A binder for this site on a Rhodospirillales hydrolase faced a problem of mixed chemistry. The surface was built largely from loops, with aromatic and aliphatic side chains lying among charges and exposed backbone, so a partner had to cover the nonpolar groups without stranding the polar ones. Binding was never measured, and every structure and outcome here came from computational prediction.

The target sequence was: MDATRASLLIIDVQEKLYPACQEPDQTVANCCFLVKCANRLGVPVLVTEQYPKGLGHTAPEILELVGQNGDGPEGGNVISKVAFSAVSADGFIDKIEENTGRDQVVVVGMETHVCVLQTVMELIERGREVYLVADAVTSRSMHDKIFAIERMRDAGAKIVTRESVMFEWLRVAGTPEFKELSALIK

The starting design was a 69-residue minibinder: NEEIREAQLEMEEEFLEELEEEGLSPNDPEAGPDFQSFINRAVGYLRQQLGATEEEIEELFDEFVDRIQ

Here is the predicted structure of the unmutated complex.
Amino acid sequence: MDATRASLLIIDVQEKLYPACQEPDQTVANCCFLVKCANRLGVPVLVTEQYPKGLGHTAPEILELVGQNGDGPEGGNVISKVAFSAVSADGFIDKIEENTGRDQVVVVGMETHVCVLQTVMELIERGREVYLVADAVTSRSMHDKIFAIERMRDAGAKIVTRESVMFEWLRVAGTPEFKELSALIK
Amino acid sequence: NEEIREAQLEMEEEFLEELEEEGLSPNDPEAGPDFQSFINRAVGYLRQQLGATEEEIEELFDEFVDRIQ
């Protein structure tokens, strides 16, 4: 995984959705962890929201961090949709293609078996290298999460964890960014 | 399209009845799971069975939210 080829995609981590899912606080914390890594390493962040008028906006702690890098709503990097797949959302393909040469997509969010699954499958079909962060995705049901992850792996998604993303992006110890980011896991 | 609108109105009525049975209003924080279920059912049915576009579905949802304010 290469930070210069990567984008972080945060799918539907919304105020009225995530509290009902498995491990909601840890999932949001892991999303925040990855946004901190992305911000420090210059990895662009794209956010989707399922019908936010009804389901609320992205968790405020995530939006605050995304906004620190100019990737917030005012930057046009928060895209609303009613489709399950983010790929079908108006403006999504245009935004992801603005990041020229970034063919690696690191995916987090919810629900693993609905919007995450359909988005990952369509990204793979479009030739993207997809990394699914297993400890930063969730569903209301563990069965739905587990079997959705298996389905995505069988389709060619690379299953990773939040820490493996950080270390693969950092690659080397002894740098200022390594010192700063490795402190997040202590 | 009249078929799409009629189907959406029927699902809206079912959603409101479910909330009433639980003693909730659509704007209650505790209504989030019911609202998600309604969104998922509506998107699935309108797209798969009736061929609705994302724009048509979003417009119907906006009209619904305006009515329940």

The binder met the target with its second and third helices. Each variant was made from the best design so far, the incumbent, and compared with it.

The first variant carried V65Y, in the third helix, where valine had rested against the target's Y51. When this mutation was introduced, predicted binding held steady. The tyrosine lay against the target's K53 and G54 and hydrogen-bonded to the K53 backbone, apparently an even trade for the Y51 contact. The starting design remained the incumbent.

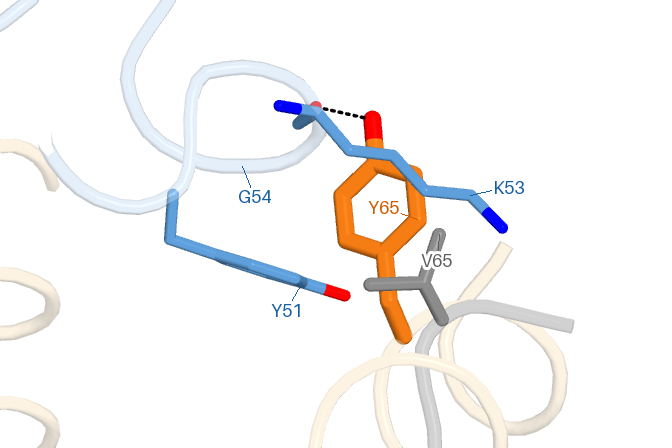
V65Y is shown with target Y51, K53 and G54; in close-ups the old side chain is gray, the new one orange and the target's residues blue. Throughout, dashed lines are the polar contacts of just the one model drawn; the text counts only contacts that most of the models share.

F35M and D62E came together. F35, in the second helix, had covered the target's G54 and L55, while D62, in the third, had hydrogen-bonded to its Y51 and formed a salt bridge with its K53. With both installed, the design was predicted to be a far inferior binder and was dropped. No reliable binding arrangement emerged. Either the loss of the flat ring or the lengthening of the acid could have been responsible.

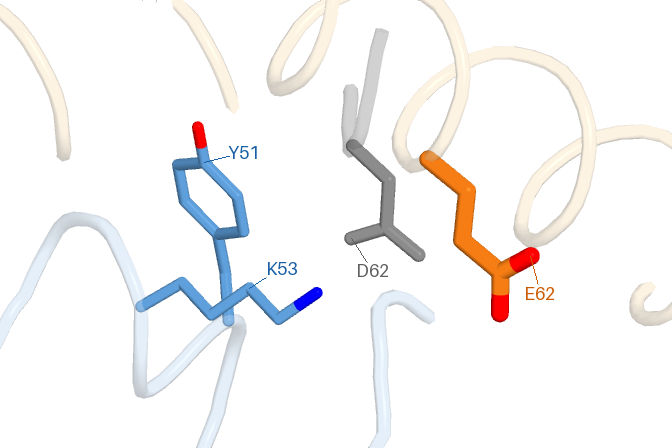
D62E is shown with target Y51 and K53.

D28S altered a loop residue that had no lasting contact with the target. Its computed effect on binding was favorable, and the variant became the incumbent. Serine only grazed the target's K16, which hardly explained the gain. Elsewhere, the binder's Q36 exchanged a hydrogen bond to target E111 for contact with L55, its N40 bonded to target Q50, and its V43 shifted from target F84 to V82.

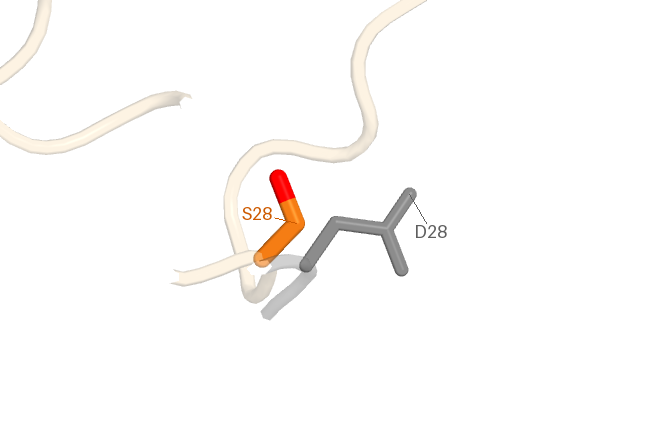
D28S is shown, with no target residue near enough to draw.

The next variant paired Q36F with D62L. Q36, in the second helix, had touched the target's L17 and L55 and hydrogen-bonded to its Q50; D62 still held target Y51 and K53. The prediction was that this variant would bind far less tightly, and it was discarded. It could not be placed on the target with confidence. Both mutations removed hydrogen-bonding groups, a plausible cause, though their shares could not be separated.

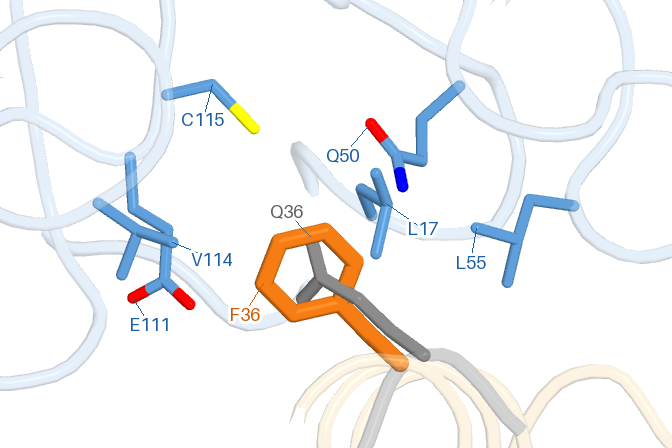
Q36F is shown with target residues including L17, Q50, L55 and E111.

N27L replaced a loop asparagine that had only brushed the target's K16. This mutation raised the predicted affinity and was kept. Residue 27 now hydrogen-bonded to K16 through the backbone. Since a leucine side chain cannot make such a bond, it may have helped by settling the loop in a suitable position.

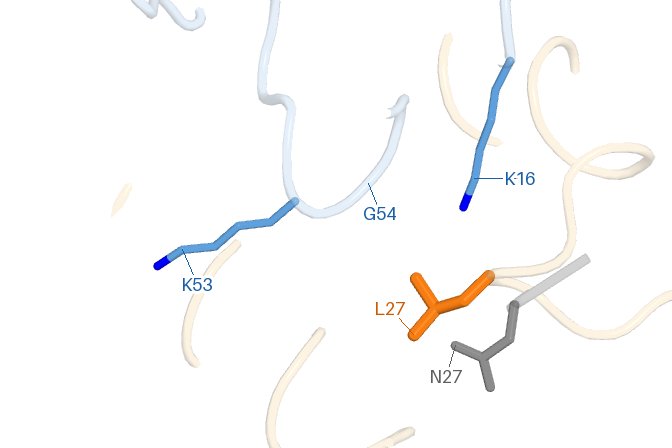
N27L is shown with target K16, K53 and G54.

P29Y and I39F both fell in the second helix. P29 had skimmed the target's K16, and I39 had sat against its Q50, Y51 and L55. When the pair was introduced, modelled binding improved, and both were carried forward. Y29 lay against target E15 and K16, while F39 kept Q50 and Y51 and reached V82 in place of L55. The binder's Q36 regained target E111 and its S37 hydrogen-bonded to target R140, although the contacts gained alongside D28S were lost. The larger rings probably filled the interface better, but neither was tested alone.

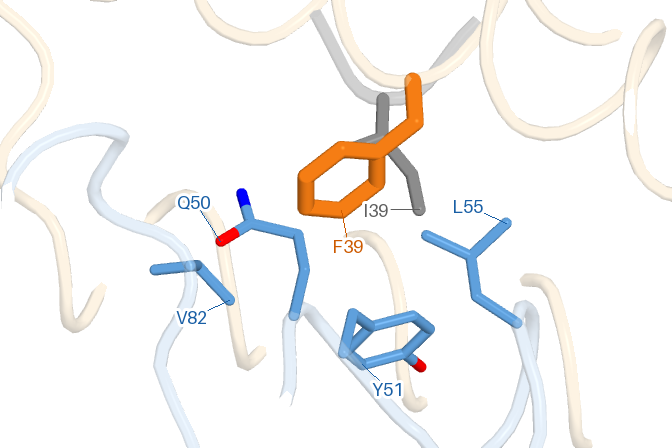
I39F is shown with target Q50, Y51, L55 and V82.

Y29L and S37D then changed the tyrosine beside target E15 and K16 and the serine bonded to target R140. With these installed, the design was expected to be a superior binder, and it took over as incumbent. L29 retained only the K16 contact, and D37 formed a salt bridge with R140. Giving the arginine a countercharge was the likelier source of the gain, though leucine may have contributed.

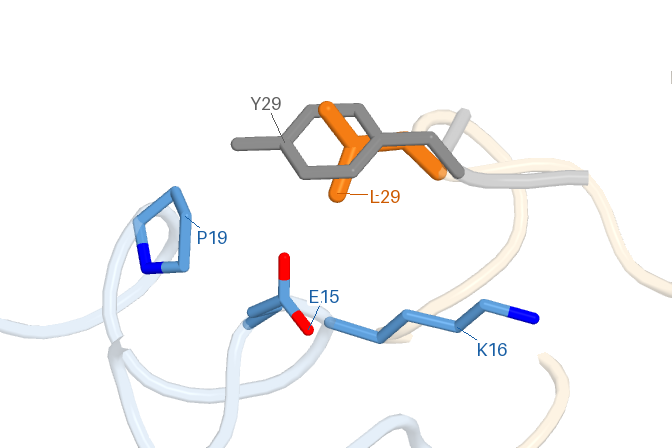
Y29L is shown with target E15, K16 and P19.

F35M was next combined with V43I. F35 now spanned the target's Y51, G54 and L55, while V43, farther along the same helix, lightly touched its V82 and F84. The predicted effect was strongly unfavorable, and neither was retained. I43 made fuller contact with V82 and F84, but M35 lost Y51 and scarcely reached G54 and L55. The binder's F39 shifted toward those two residues, leaving target Q50 and V82, and its L27 lost the bond to target K16. A flexible methionine seemed a poor substitute for a broad ring.

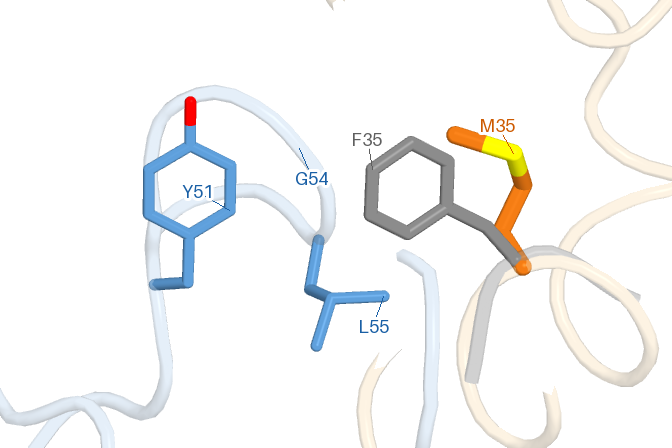
F35M is shown with target Y51, G54 and L55.

D37S and F61I replaced the partner of target R140 and a third-helix phenylalanine that lay against target Y51, with a backbone hydrogen bond to it. This variant was expected to bind much less tightly and was set aside. S37 made no persistent contact, whereas I61 kept both interactions with Y51. The lost salt bridge was the visible change, but an earlier incumbent had managed with serine, so removing the ring may also have mattered.

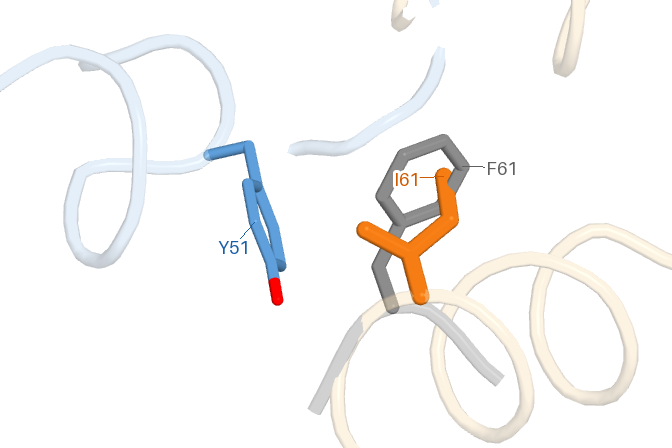
F61I is shown with target Y51.

E54Q neutralized a third-helix glutamate resting on the target's V82 and A83. It left predicted affinity about unchanged and was not adopted. Glutamine kept V82 and traded A83 for a hydrogen bond to the backbone of target S88, while the binder's I57 also met V82. The charge here appeared dispensable.

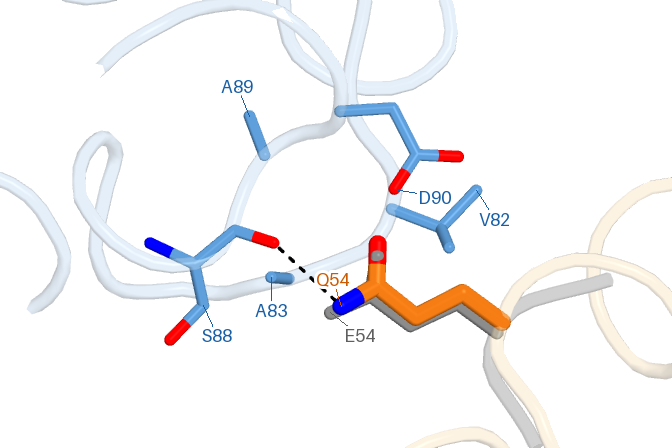
E54Q is shown with target V82, A83, S88, A89 and D90.

G44A added a methyl group at a second-helix position with no regular target contact. On its introduction, computed binding stayed about level, and the incumbent stood. Alanine made no lasting contact either, and its greater helix propensity brought no evident benefit.

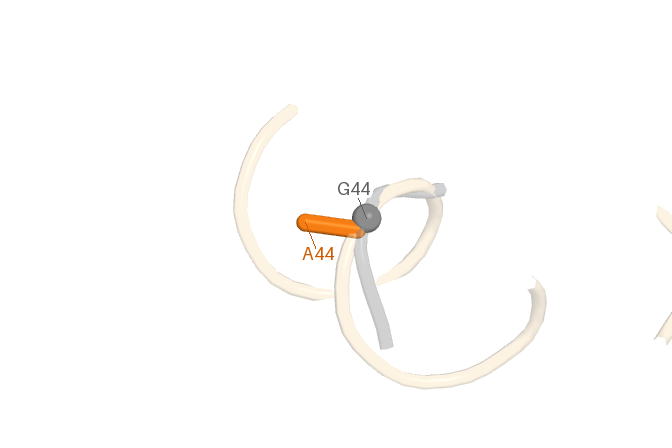
G44A is shown, with no target residue within drawing range.

F35N with V43I again changed the ring over target Y51, G54 and L55 and the valine near target V82 and F84. With these in place, the model indicated a much poorer binder, and both were rejected. No trustworthy complex was obtained. Every variant lacking F35 had fared badly, suggesting that this patch needed an aromatic cover, although each had carried a second mutation.

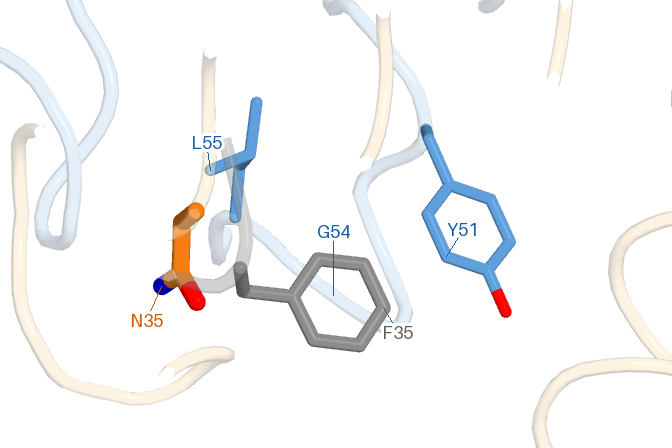
F35N is shown with target Y51, G54 and L55.

G32H and D37E altered a second-helix glycine that grazed target K16 and L55 and the aspartate paired with target R140. Their modelled effect was heavily unfavorable, so the incumbent stayed. H32 pressed against K16, the binder's L27 and L29 lost their hold on that lysine, and E37 failed to engage R140. Target K53 switched its salt bridge from the binder's D62 to D66. Histidine may have crowded its neighbors, or the longer acid may have misplaced its charge.

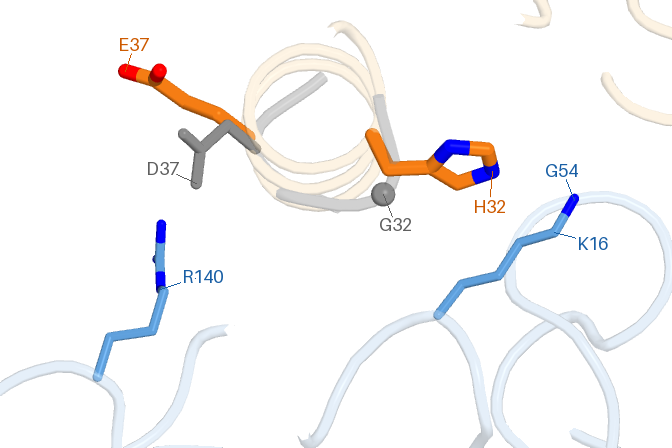
G32H and D37E are shown with target K16, G54 and R140.

Q36W replaced the glutamine that touched target L17 and hydrogen-bonded to target E111. Taken alone, it was predicted to bind less tightly, and it was not kept. Tryptophan preserved both interactions and added target Q50 and L55, so the contacts did not explain the decline. A bulky, rigid ring may have fitted awkwardly.

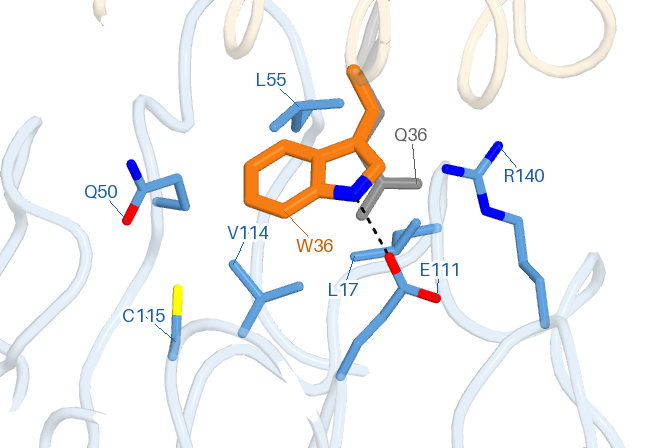
Q36W is shown with target residues including L17, Q50, L55 and E111.

Q36R put a positive charge in place of that same glutamine beside target L17 and E111. It lowered predicted affinity sharply and was discarded. Arginine formed a salt bridge with E111 and touched L17 and L55, but also lay against the target's R140. Repulsion between like charges, perhaps compounded by bulk, probably outweighed the new ion pair.

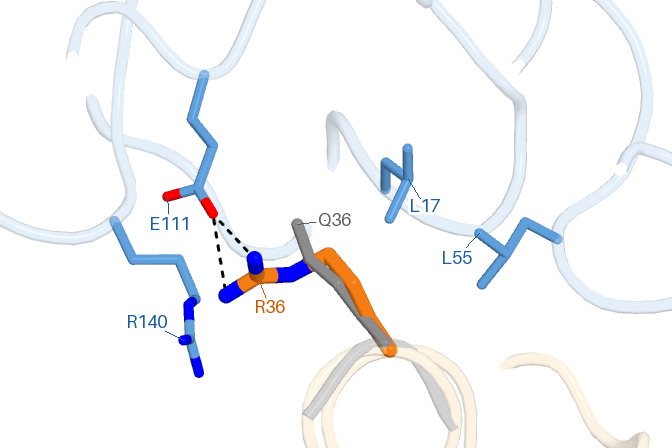
Q36R is shown with target L17, L55, E111 and R140.

E54Q was then joined by E58R in the third helix. Both glutamates had rested on target V82, and E54 on A83 too. When the pair was introduced, predicted binding improved, and the variant became the incumbent. Q54 again bonded to the backbone of target S88, and R58 kept V82 while hydrogen-bonding to target S80. Because E54Q alone had been neutral, the gain probably came from the long arginine, alone or in concert with Q54.

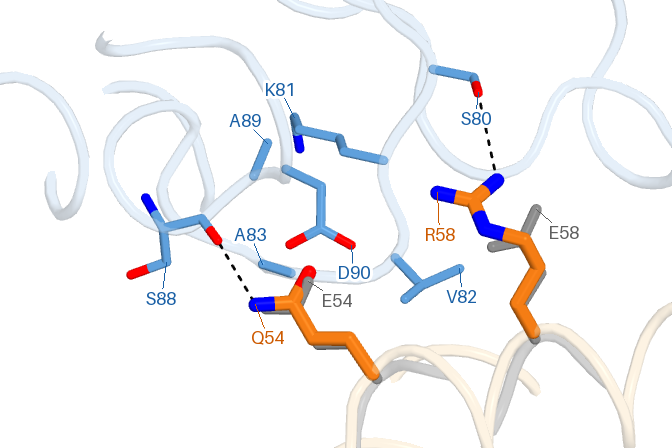
E54Q and E58R are shown with target residues including S80, V82, A83 and S88.

That variant was the best overall. It carried N27L, D28S, P29L, S37D, I39F, E54Q and E58R, had a confidently modelled interface, and was predicted to bind far better than the starting design.

Its sequence was: NEEIREAQLEMEEEFLEELEEEGLSPLSLEAGPDFQDFFNRAVGYLRQQLGATQEEIRELFDEFVDRIQ

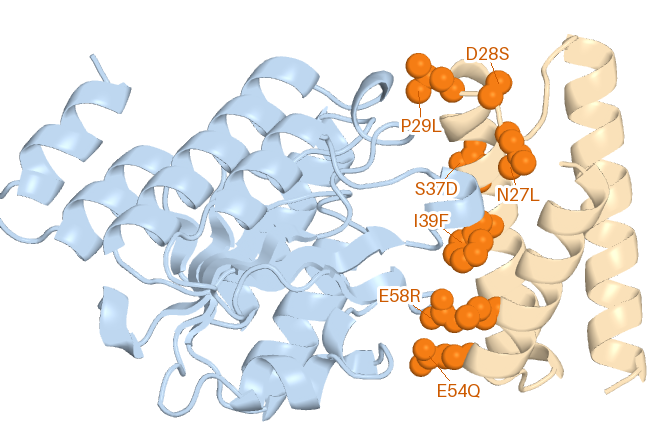
The final complex is shown with the target pale blue, the binder pale orange and the side chains that differ from the start as orange spheres.

The predictions favored an aromatic core, with binder F35, F39 and F61 around target Y51, F35 also covering G54 and L55, and F39 reaching V82. Binder N40 and V43 met target F84. Around this core they favored short acids at binder positions 37 and 62, facing target R140 and K53, and a neutral glutamine at 36, beside target L17 and E111. At the margins, the preferred design had leucines at 27 and 29 near target K16, serine at 28, and long polar side chains at 54 and 58 that lay on target V82 while bonding to S88 and S80. The clearest things to avoid were bulk or positive charge at binder position 36. On the less direct evidence of paired mutations, the predictions also disfavored removing the rings at 35 or 61, enlarging G32, and lengthening or neutralizing either aspartate.